Interviewer: What surface does this nanobody cover on its target, the IPTL-CTERM protein sorting domain-containing protein from Comamonas serinivorans?

Designer: Mostly loops, with exposed leucines, a tyrosine and acidic side chains. The structures and binding outcomes here all come from computation, not laboratory measurement.

Interviewer: The target sequence is: MVALWAGQAMADVVLTAHLAPPTQPWYVNDTHDFAITVTNSGTDPSPAGASVYIAVPLETELVTPLPHGCVARPSALVQYVDCPVPVTAAGASTTLTLPATGLLVYEPPGNGMDLRVITQFSYDNGSGAVQQFPATYIGGPFYIVARPTQPVGTVAPVPTLGGWALGLLGASLAALGLRRKRQAA

The starting nanobody, numbered sequentially rather than by an antibody scheme, is: QVQLQESGGGLVQAGGSLRLSCAASGNFRSILAMGWYRQAPGKEREFVASITYSGRTNYADSVKGRFTISRDNAKNTVYLQMNSLKPEDTAVYYCAVKARLYDSSGISDIYWGQGTQVTVSS

In silico complex, binder last:
Amino acid sequence: MVALWAGQAMADVVLTAHLAPPTQPWYVNDTHDFAITVTNSGTDPSPAGASVYIAVPLETELVTPLPHGCVARPSALVQYVDCPVPVTAAGASTTLTLPATGLLVYEPPGNGMDLRVITQFSYDNGSGAVQQFPATYIGGPFYIVARPTQPVGTVAPVPTLGGWALGLLGASLAALGLRRKRQAA
Amino acid sequence: QVQLQESGGGLVQAGGSLRLSCAASGNFRSILAMGWYRQAPGKEREFVASITYSGRTNYADSVKGRFTISRDNAKNTVYLQMNSLKPEDTAVYYCAVKARLYDSSGISDIYWGQGTQVTVSS
């Protein structure tokens, strides 16, 4: 009698991901963590066999061997991994921590857009069949920066022209071709 | 946007070698990854090899041990050394790159070359 009431609670599994911003500054060639927290906001434990594929920006490269039983998905020009999601109790969370090396400077010129991580879950939410859920972008802003050539705090502030101004100049020279500017001036 | 200049294709006897090259130029922030695909007549385009900015490589099983991919980051150029060629390697080989543009906000696109013919005779 009592067991029937507990067993008849409608049980949904709802898996979502959150990425805390990687620690900043992230210098080129340094390793920082993508800490991806999976939360089950459903009423039942998540099923065995739940998985998430994770794509990180190619300005980074995931450190191998991959932790958490993650497996690289062979894709020519993207960085995907498939990670098992541990059974996660209702209202609980689990964290998948993926170390990555910063490879390329990315300091966008004040447009507000940031490098993002993409996640997509596959699991049975209680329907009896595994479903692939919509992919989502997760995380806050982070950048990959060149090491400073002088100690922080020893130079009078240059108004926001440090790394991204150099990026803009380098980009303009590449875009217009040095052809043009070195010379035309 | 991104222009790809391929070279190095041609006709070769089975057991022979070829070296493909592909240089990326144009208006981009960075070339994130570079690779090669191939398409034989009547077949779908298939992955051959890729290389990341750091030099991490990936190969299709059918070419492992025979093909070697490399890149020159300063020149934005990818190379494919193809050894021990077989008739089944006959295809149009396409260079592909993943590039970050100046107007992108974490989005990057794939760009394709025109293709270069590789023909391996028996």

Would p.Asn27Tyr+p.Arg56Gln+p.Tyr102Asp make it better? Binder Arg56, in CDR2, salt-bridges target Glu61 and hydrogen-bonds to the Leu62 backbone. The other two make no lasting contact.

Designer: Probably not; predicted binding looks unchanged. Gln56 hydrogen-bonds to Glu61, and binder Asn58 gains a bond to target Ser75's backbone, perhaps offsetting the lost salt bridge. Tyr27 and Asp102 stay unengaged. The starting design remains the incumbent, our best so far.

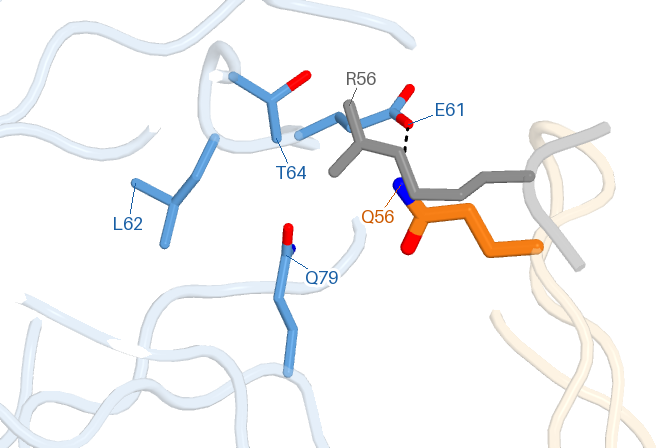
Substitution p.Arg56Gln near target Glu61 and Leu62, with the old side chain gray, the new one orange and target residues blue. Each close-up shows one of several predicted models, with close polar atoms joined by dashes; only those that persist from model to model count as bonds in the text.

Interviewer: With p.Ala33Met+p.Ile107Thr, would the binder hold on more firmly? Ala33, in CDR1, rests against target Leu77; Ile107, in CDR3, grazes target Tyr137.

Designer: Yes, more firmly, by prediction. Met33 reaches target Leu58, Leu77 and Val78, while Thr107 has no stable partner. A longer, flexible side chain plausibly fills this hydrophobic patch better, though neither substitution is tested alone. Both enter the incumbent.

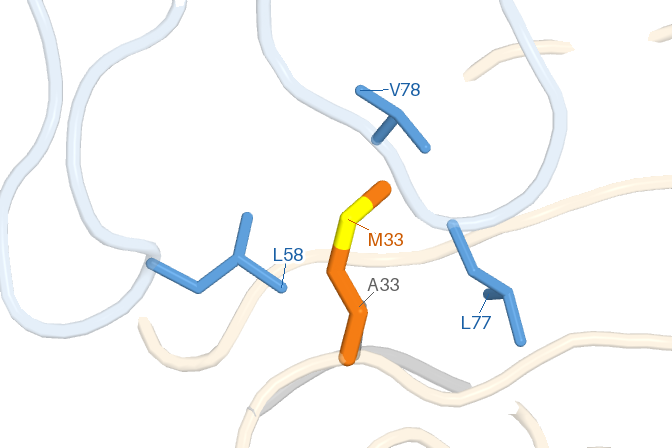
Substitution p.Ala33Met with target Leu58, Leu77 and Val78.

Interviewer: Before I order p.Ser105Gly, does it hurt binding? This CDR3 serine just brushes target Met113.

Designer: No, it's predicted to be essentially neutral. Gly105 makes a backbone hydrogen bond to target Tyr106, but the serine side chain seems to matter little. The incumbent stays.

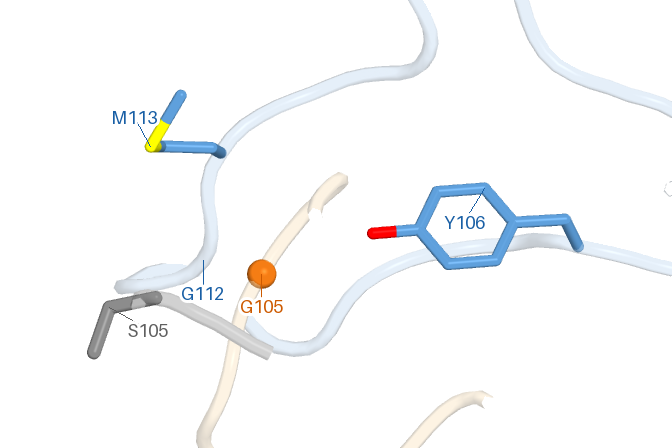
Substitution p.Ser105Gly near target Tyr106 and Met113, with the old binder laid onto the new pose.

Interviewer: Would a p.Tyr53Val+p.Arg56Tyr mutant beat the incumbent? Tyr53, in CDR2, lies against target Leu103 and Leu104, and Arg56 holds Glu61 and Leu62.

Designer: Probably not; it's predicted to fall far short, in a different pose. Val53 still meets both leucines, but Tyr56 sits against target Ala76. Shrinking one side chain while losing the other's polar bonds may unseat CDR2.

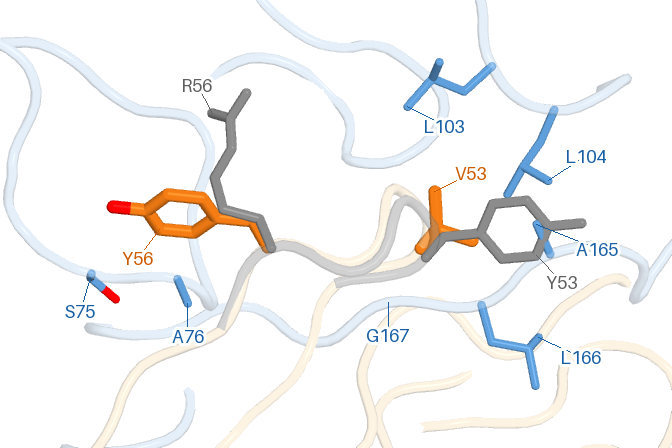
Substitutions p.Tyr53Val+p.Arg56Tyr near target Ala76, Leu103 and Leu104, with the old binder laid onto the new pose.

Interviewer: Is p.Arg100Trp neutral? Arg100, in CDR3, forms a salt bridge with target Glu59 and leans on Tyr106.

Designer: No, it's predicted to be severely detrimental, and no reliable binding arrangement emerges. Arginine can pair with an acid while lying against an aromatic ring. Tryptophan brings bulk without the charge, which probably explains the loss.

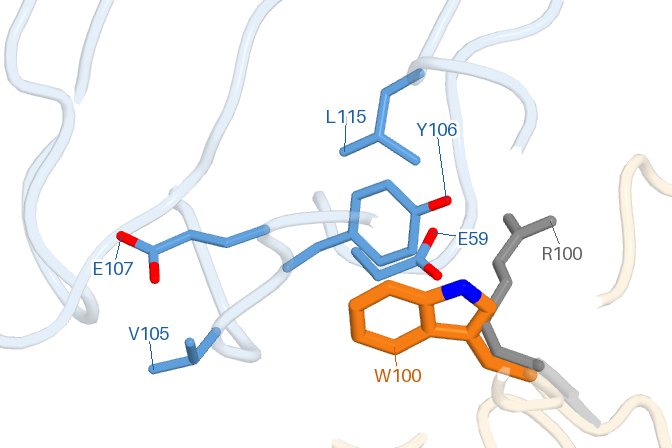
Substitution p.Arg100Trp near target Glu59 and Tyr106, with the mutant laid onto the earlier pose.

Interviewer: Would p.Leu32Arg+p.Ser54Asn improve things? Leu32, in CDR1, contacts target Leu58 and Glu59. Ser54, in CDR2, hydrogen-bonds to Glu61 and touches Leu103.

Designer: Probably not; the prediction looks much worse, with no trustworthy placement. Arginine may put a charge against Leu58, or asparagine may fit poorly beside Glu61. I can't separate the two.

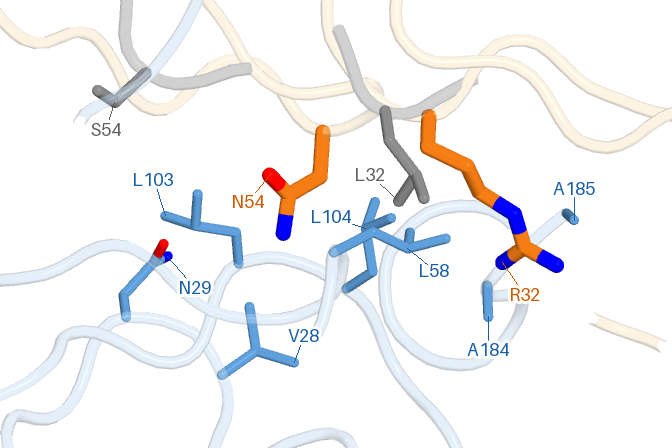
Substitutions p.Leu32Arg+p.Ser54Asn with target Leu58, Leu103 and Leu104.

Interviewer: Would p.Tyr53Ile+p.Tyr102Lys+p.Ser104Phe tighten the grip? Tyr53 covers the target's Leu103 and Leu104. In CDR3, Tyr102 skims target Pro109, and Ser104 skims Tyr106 and Met113.

Designer: No, the predicted hold is weaker. Ile53 keeps both leucines, Lys102 and Phe104 find no regular partners, and binder Arg100 loses Tyr106. Either a disturbed CDR3 or the missing ring at 53 could be responsible.

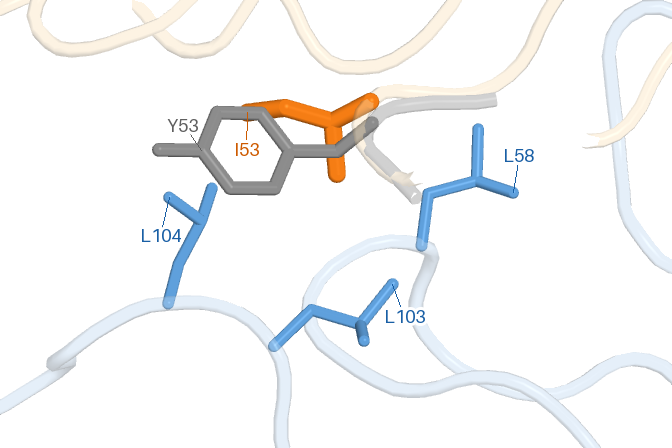
Substitution p.Tyr53Ile with target Leu58, Leu103 and Leu104.

Interviewer: Does p.Ser30Asn hurt binding? Ser30, in CDR1, only just reaches target Leu104.

Designer: No, it computes as essentially neutral. Asn30 settles against Leu104 and hydrogen-bonds to the Val105 backbone, while binder Arg29 picks up target Pro108. These extra contacts bring no evident advantage, so the incumbent stands.

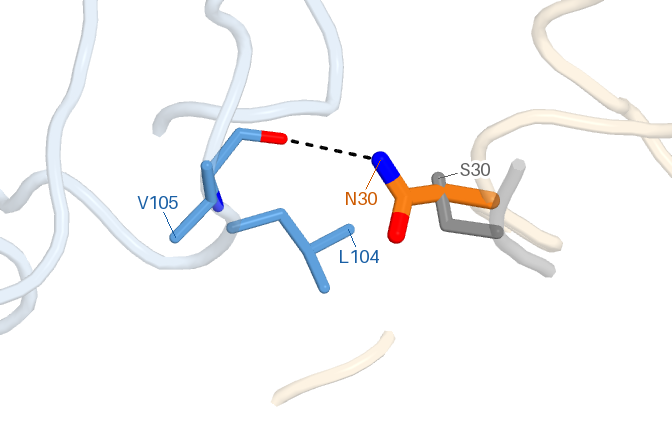
Substitution p.Ser30Asn with target Leu104 and Val105.

Interviewer: If p.Ser54Phe were built, would it outdo the incumbent? This is the serine that bonds to target Glu61 beside Leu103.

Designer: Probably not; it's expected to fall far behind. Phe54 touches Leu103 but cannot bond to Glu61. Its neighbors suffer too: Thr52 loses Glu61, Tyr53 loses Leu103, and Arg56 loses the Leu62 backbone. Binder Ser50 gains contact with target Ala76, but the ring apparently disrupts a network suited to a small hydroxyl side chain.

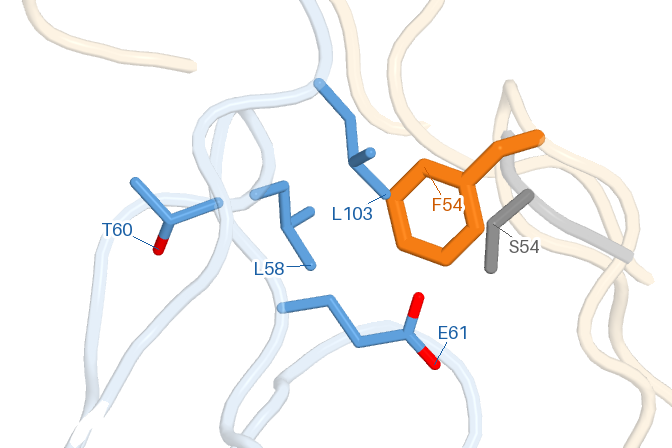
Substitution p.Ser54Phe with target Glu61 and Leu103.

Interviewer: Is p.Ser105Gly+p.Asp109Lys+p.Ile110Asp a neutral change? All lie in CDR3: Ser105 brushes target Met113, Asp109 has no regular partner, and Ile110 touches Leu77.

Designer: No, it's predicted to be beneficial, and becomes the incumbent. Gly105 grazes Asn111 and Met113, Lys109 stays free, and Asp110 still touches Leu77. Elsewhere, binder Met33 gains target Ala76, framework Tyr37 bonds to that alanine's backbone, and Phe47 meets Pro74. The binder may seat better against this loop. Since Gly105 alone was neutral, I suspect the other substitutions or the combination.

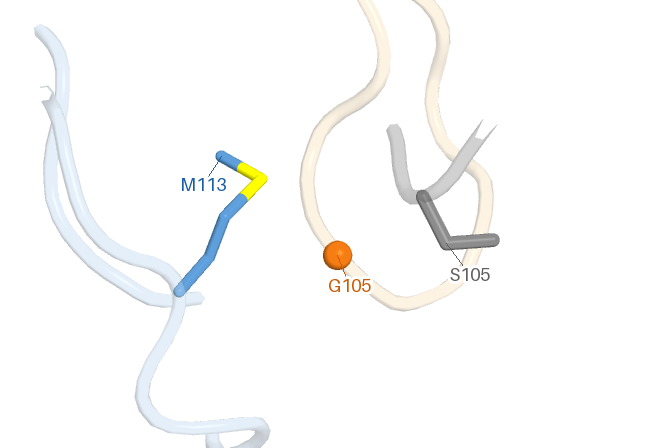
Substitution p.Ser105Gly with target Met113.

Interviewer: Would p.Ser30Phe+p.Met33Ile+p.Arg100Phe make the binder better? Ser30 skims target Leu104, Met33 now contacts Leu58 and Ala76, and Arg100 engages Glu59 and Tyr106.

Designer: Probably not; it looks far worse, and the prediction can't place it dependably. Once more an aromatic ring replaces the charge at 100, a likely cause, though the other substitutions may contribute.

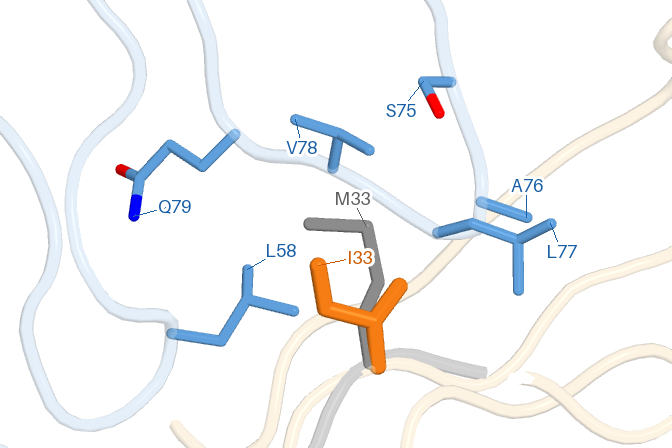
Substitution p.Met33Ile near target Leu58, Ala76 and Leu77, with the mutant laid onto the earlier pose.

Interviewer: Would p.Tyr53Asn+p.Arg56Glu+p.Gly106Leu hold more firmly? Tyr53 has target Leu103 and Leu104, Arg56 has Glu61 and Leu62, and CDR3's Gly106 lightly touches Tyr106 and Met113.

Designer: No, much less firmly by prediction, with no credible docking. Glu56 would likely repel Glu61, and Asn53 would cover the leucines poorly. Leu106's part is unclear.

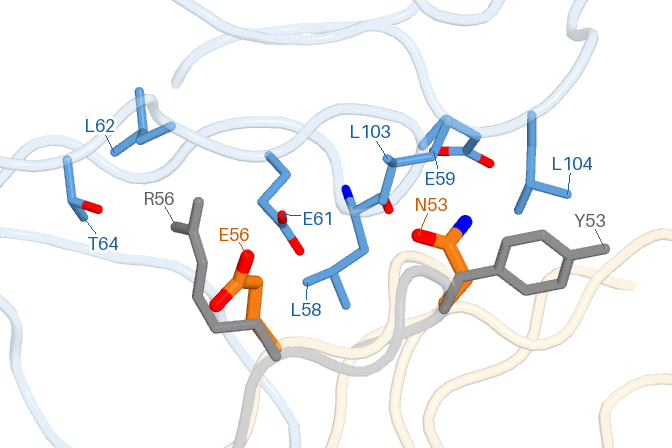
Substitutions p.Tyr53Asn+p.Arg56Glu near target Glu61, Leu103 and Leu104, with the mutant laid onto the earlier pose.

Interviewer: Before p.Lys98Ala goes on the order sheet, does it harm binding? Lys98, in CDR3, lies against target Leu58 and Leu77.

Designer: No, it's actually predicted to help. The pose shifts, Ala98 keeps Leu77, and binder Thr107 comes against target Tyr137. Removing a long, charged side chain from between leucines probably lets the surfaces settle together. This is the new incumbent.

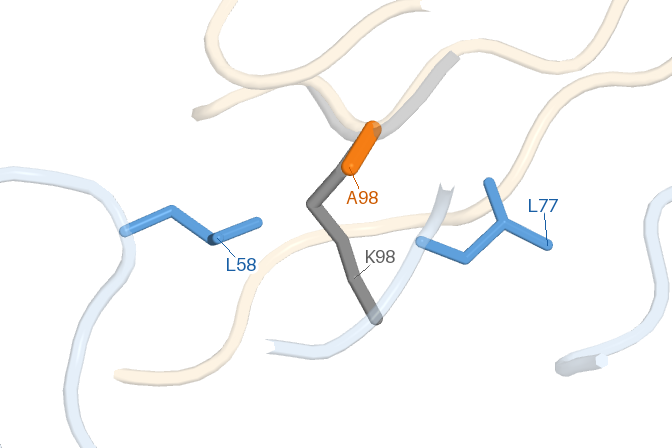
Substitution p.Lys98Ala with target Leu58 and Leu77, with the old binder laid onto the new pose.

Interviewer: Would a p.Asp110Glu mutant beat it? Asp110 sits against target Leu77.

Designer: Probably not; they're predicted to be even. Glu110 keeps the charge and the Leu77 contact, so the extra length seems tolerated. Asp110 stays.

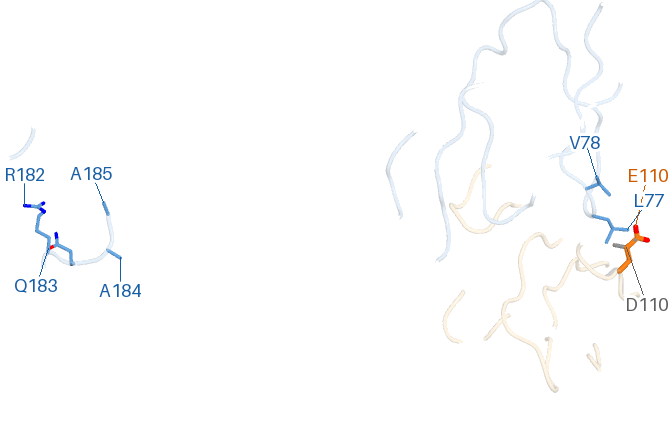
Substitution p.Asp110Glu with target Leu77 and Val78.

Interviewer: Is p.Asp110Ile neutral? It restores the original residue where the aspartate touches target Leu77.

Designer: No, it's strongly detrimental in the prediction. Ile110 still touches Leu77, and binder Tyr37 gains that contact, but Ala98 loses it and Thr107 loses Tyr137. With both acids working here, I infer that a polar or acidic residue helps CDR3 sit properly, though the contacts don't show why.

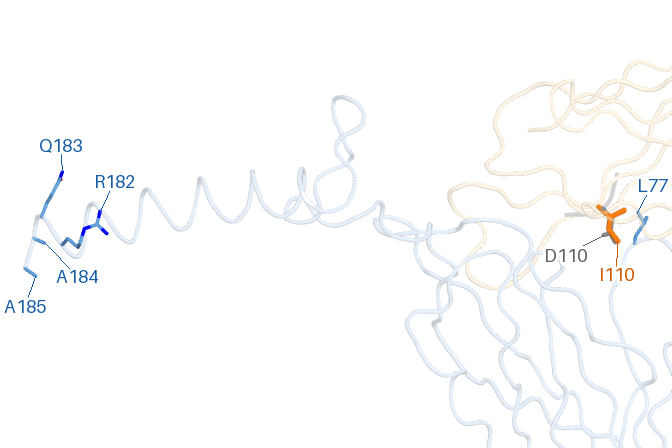
Substitution p.Asp110Ile with target Leu77.

Interviewer: Which design comes out best overall?

Designer: The incumbent carrying p.Ala33Met+p.Lys98Ala+p.Ser105Gly+p.Ile107Thr+p.Asp109Lys+p.Ile110Asp. Its modelled interface is confident, and its predicted binding is far better than the starting design's.

Its sequence is: QVQLQESGGGLVQAGGSLRLSCAASGNFRSILMMGWYRQAPGKEREFVASITYSGRTNYADSVKGRFTISRDNAKNTVYLQMNSLKPEDTAVYYCAVAARLYDSGGTSKDYWGQGTQVTVSS

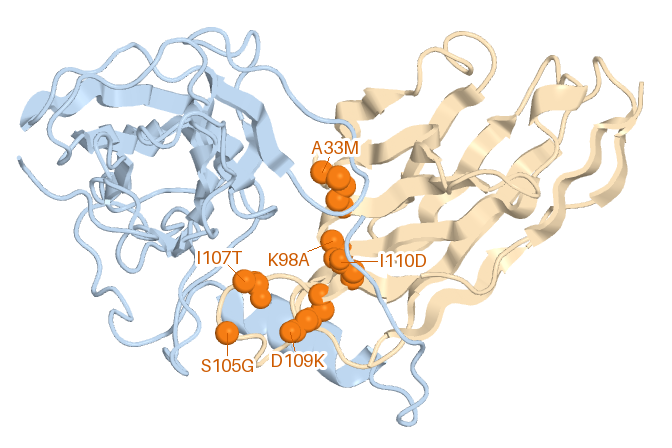
The final complex, with the target pale blue, the binder pale orange and side chains that differ from the start as orange spheres.

Interviewer: So what does this target want from a binder?

Designer: The predictions favor matching both its acids and its hydrophobic patches. Keep binder Arg100 against target Glu59 and Tyr106. Surround target Glu61 with hydrogen-bond donors: Thr52, a small Ser54 and Arg56, where glutamine also appears tolerable. Keep Tyr53 over target Leu103 and Leu104, although its replacements are only seen alongside other substitutions.

Around target Leu58 and the loop from Pro74 to Leu77, they favor binder Leu32, Met33 and a small, uncharged residue at 98, supported by framework Tyr37, Phe47 and Trp112. Binder position 110 does best with an acid.

They disfavor aromatic rings at binder positions 54 and 100, lysine at 98, isoleucine at 110 in this setting, and probably an acid facing Glu61. Extra contacts at the rim need not improve predicted binding, while removing an ill-suited side chain can.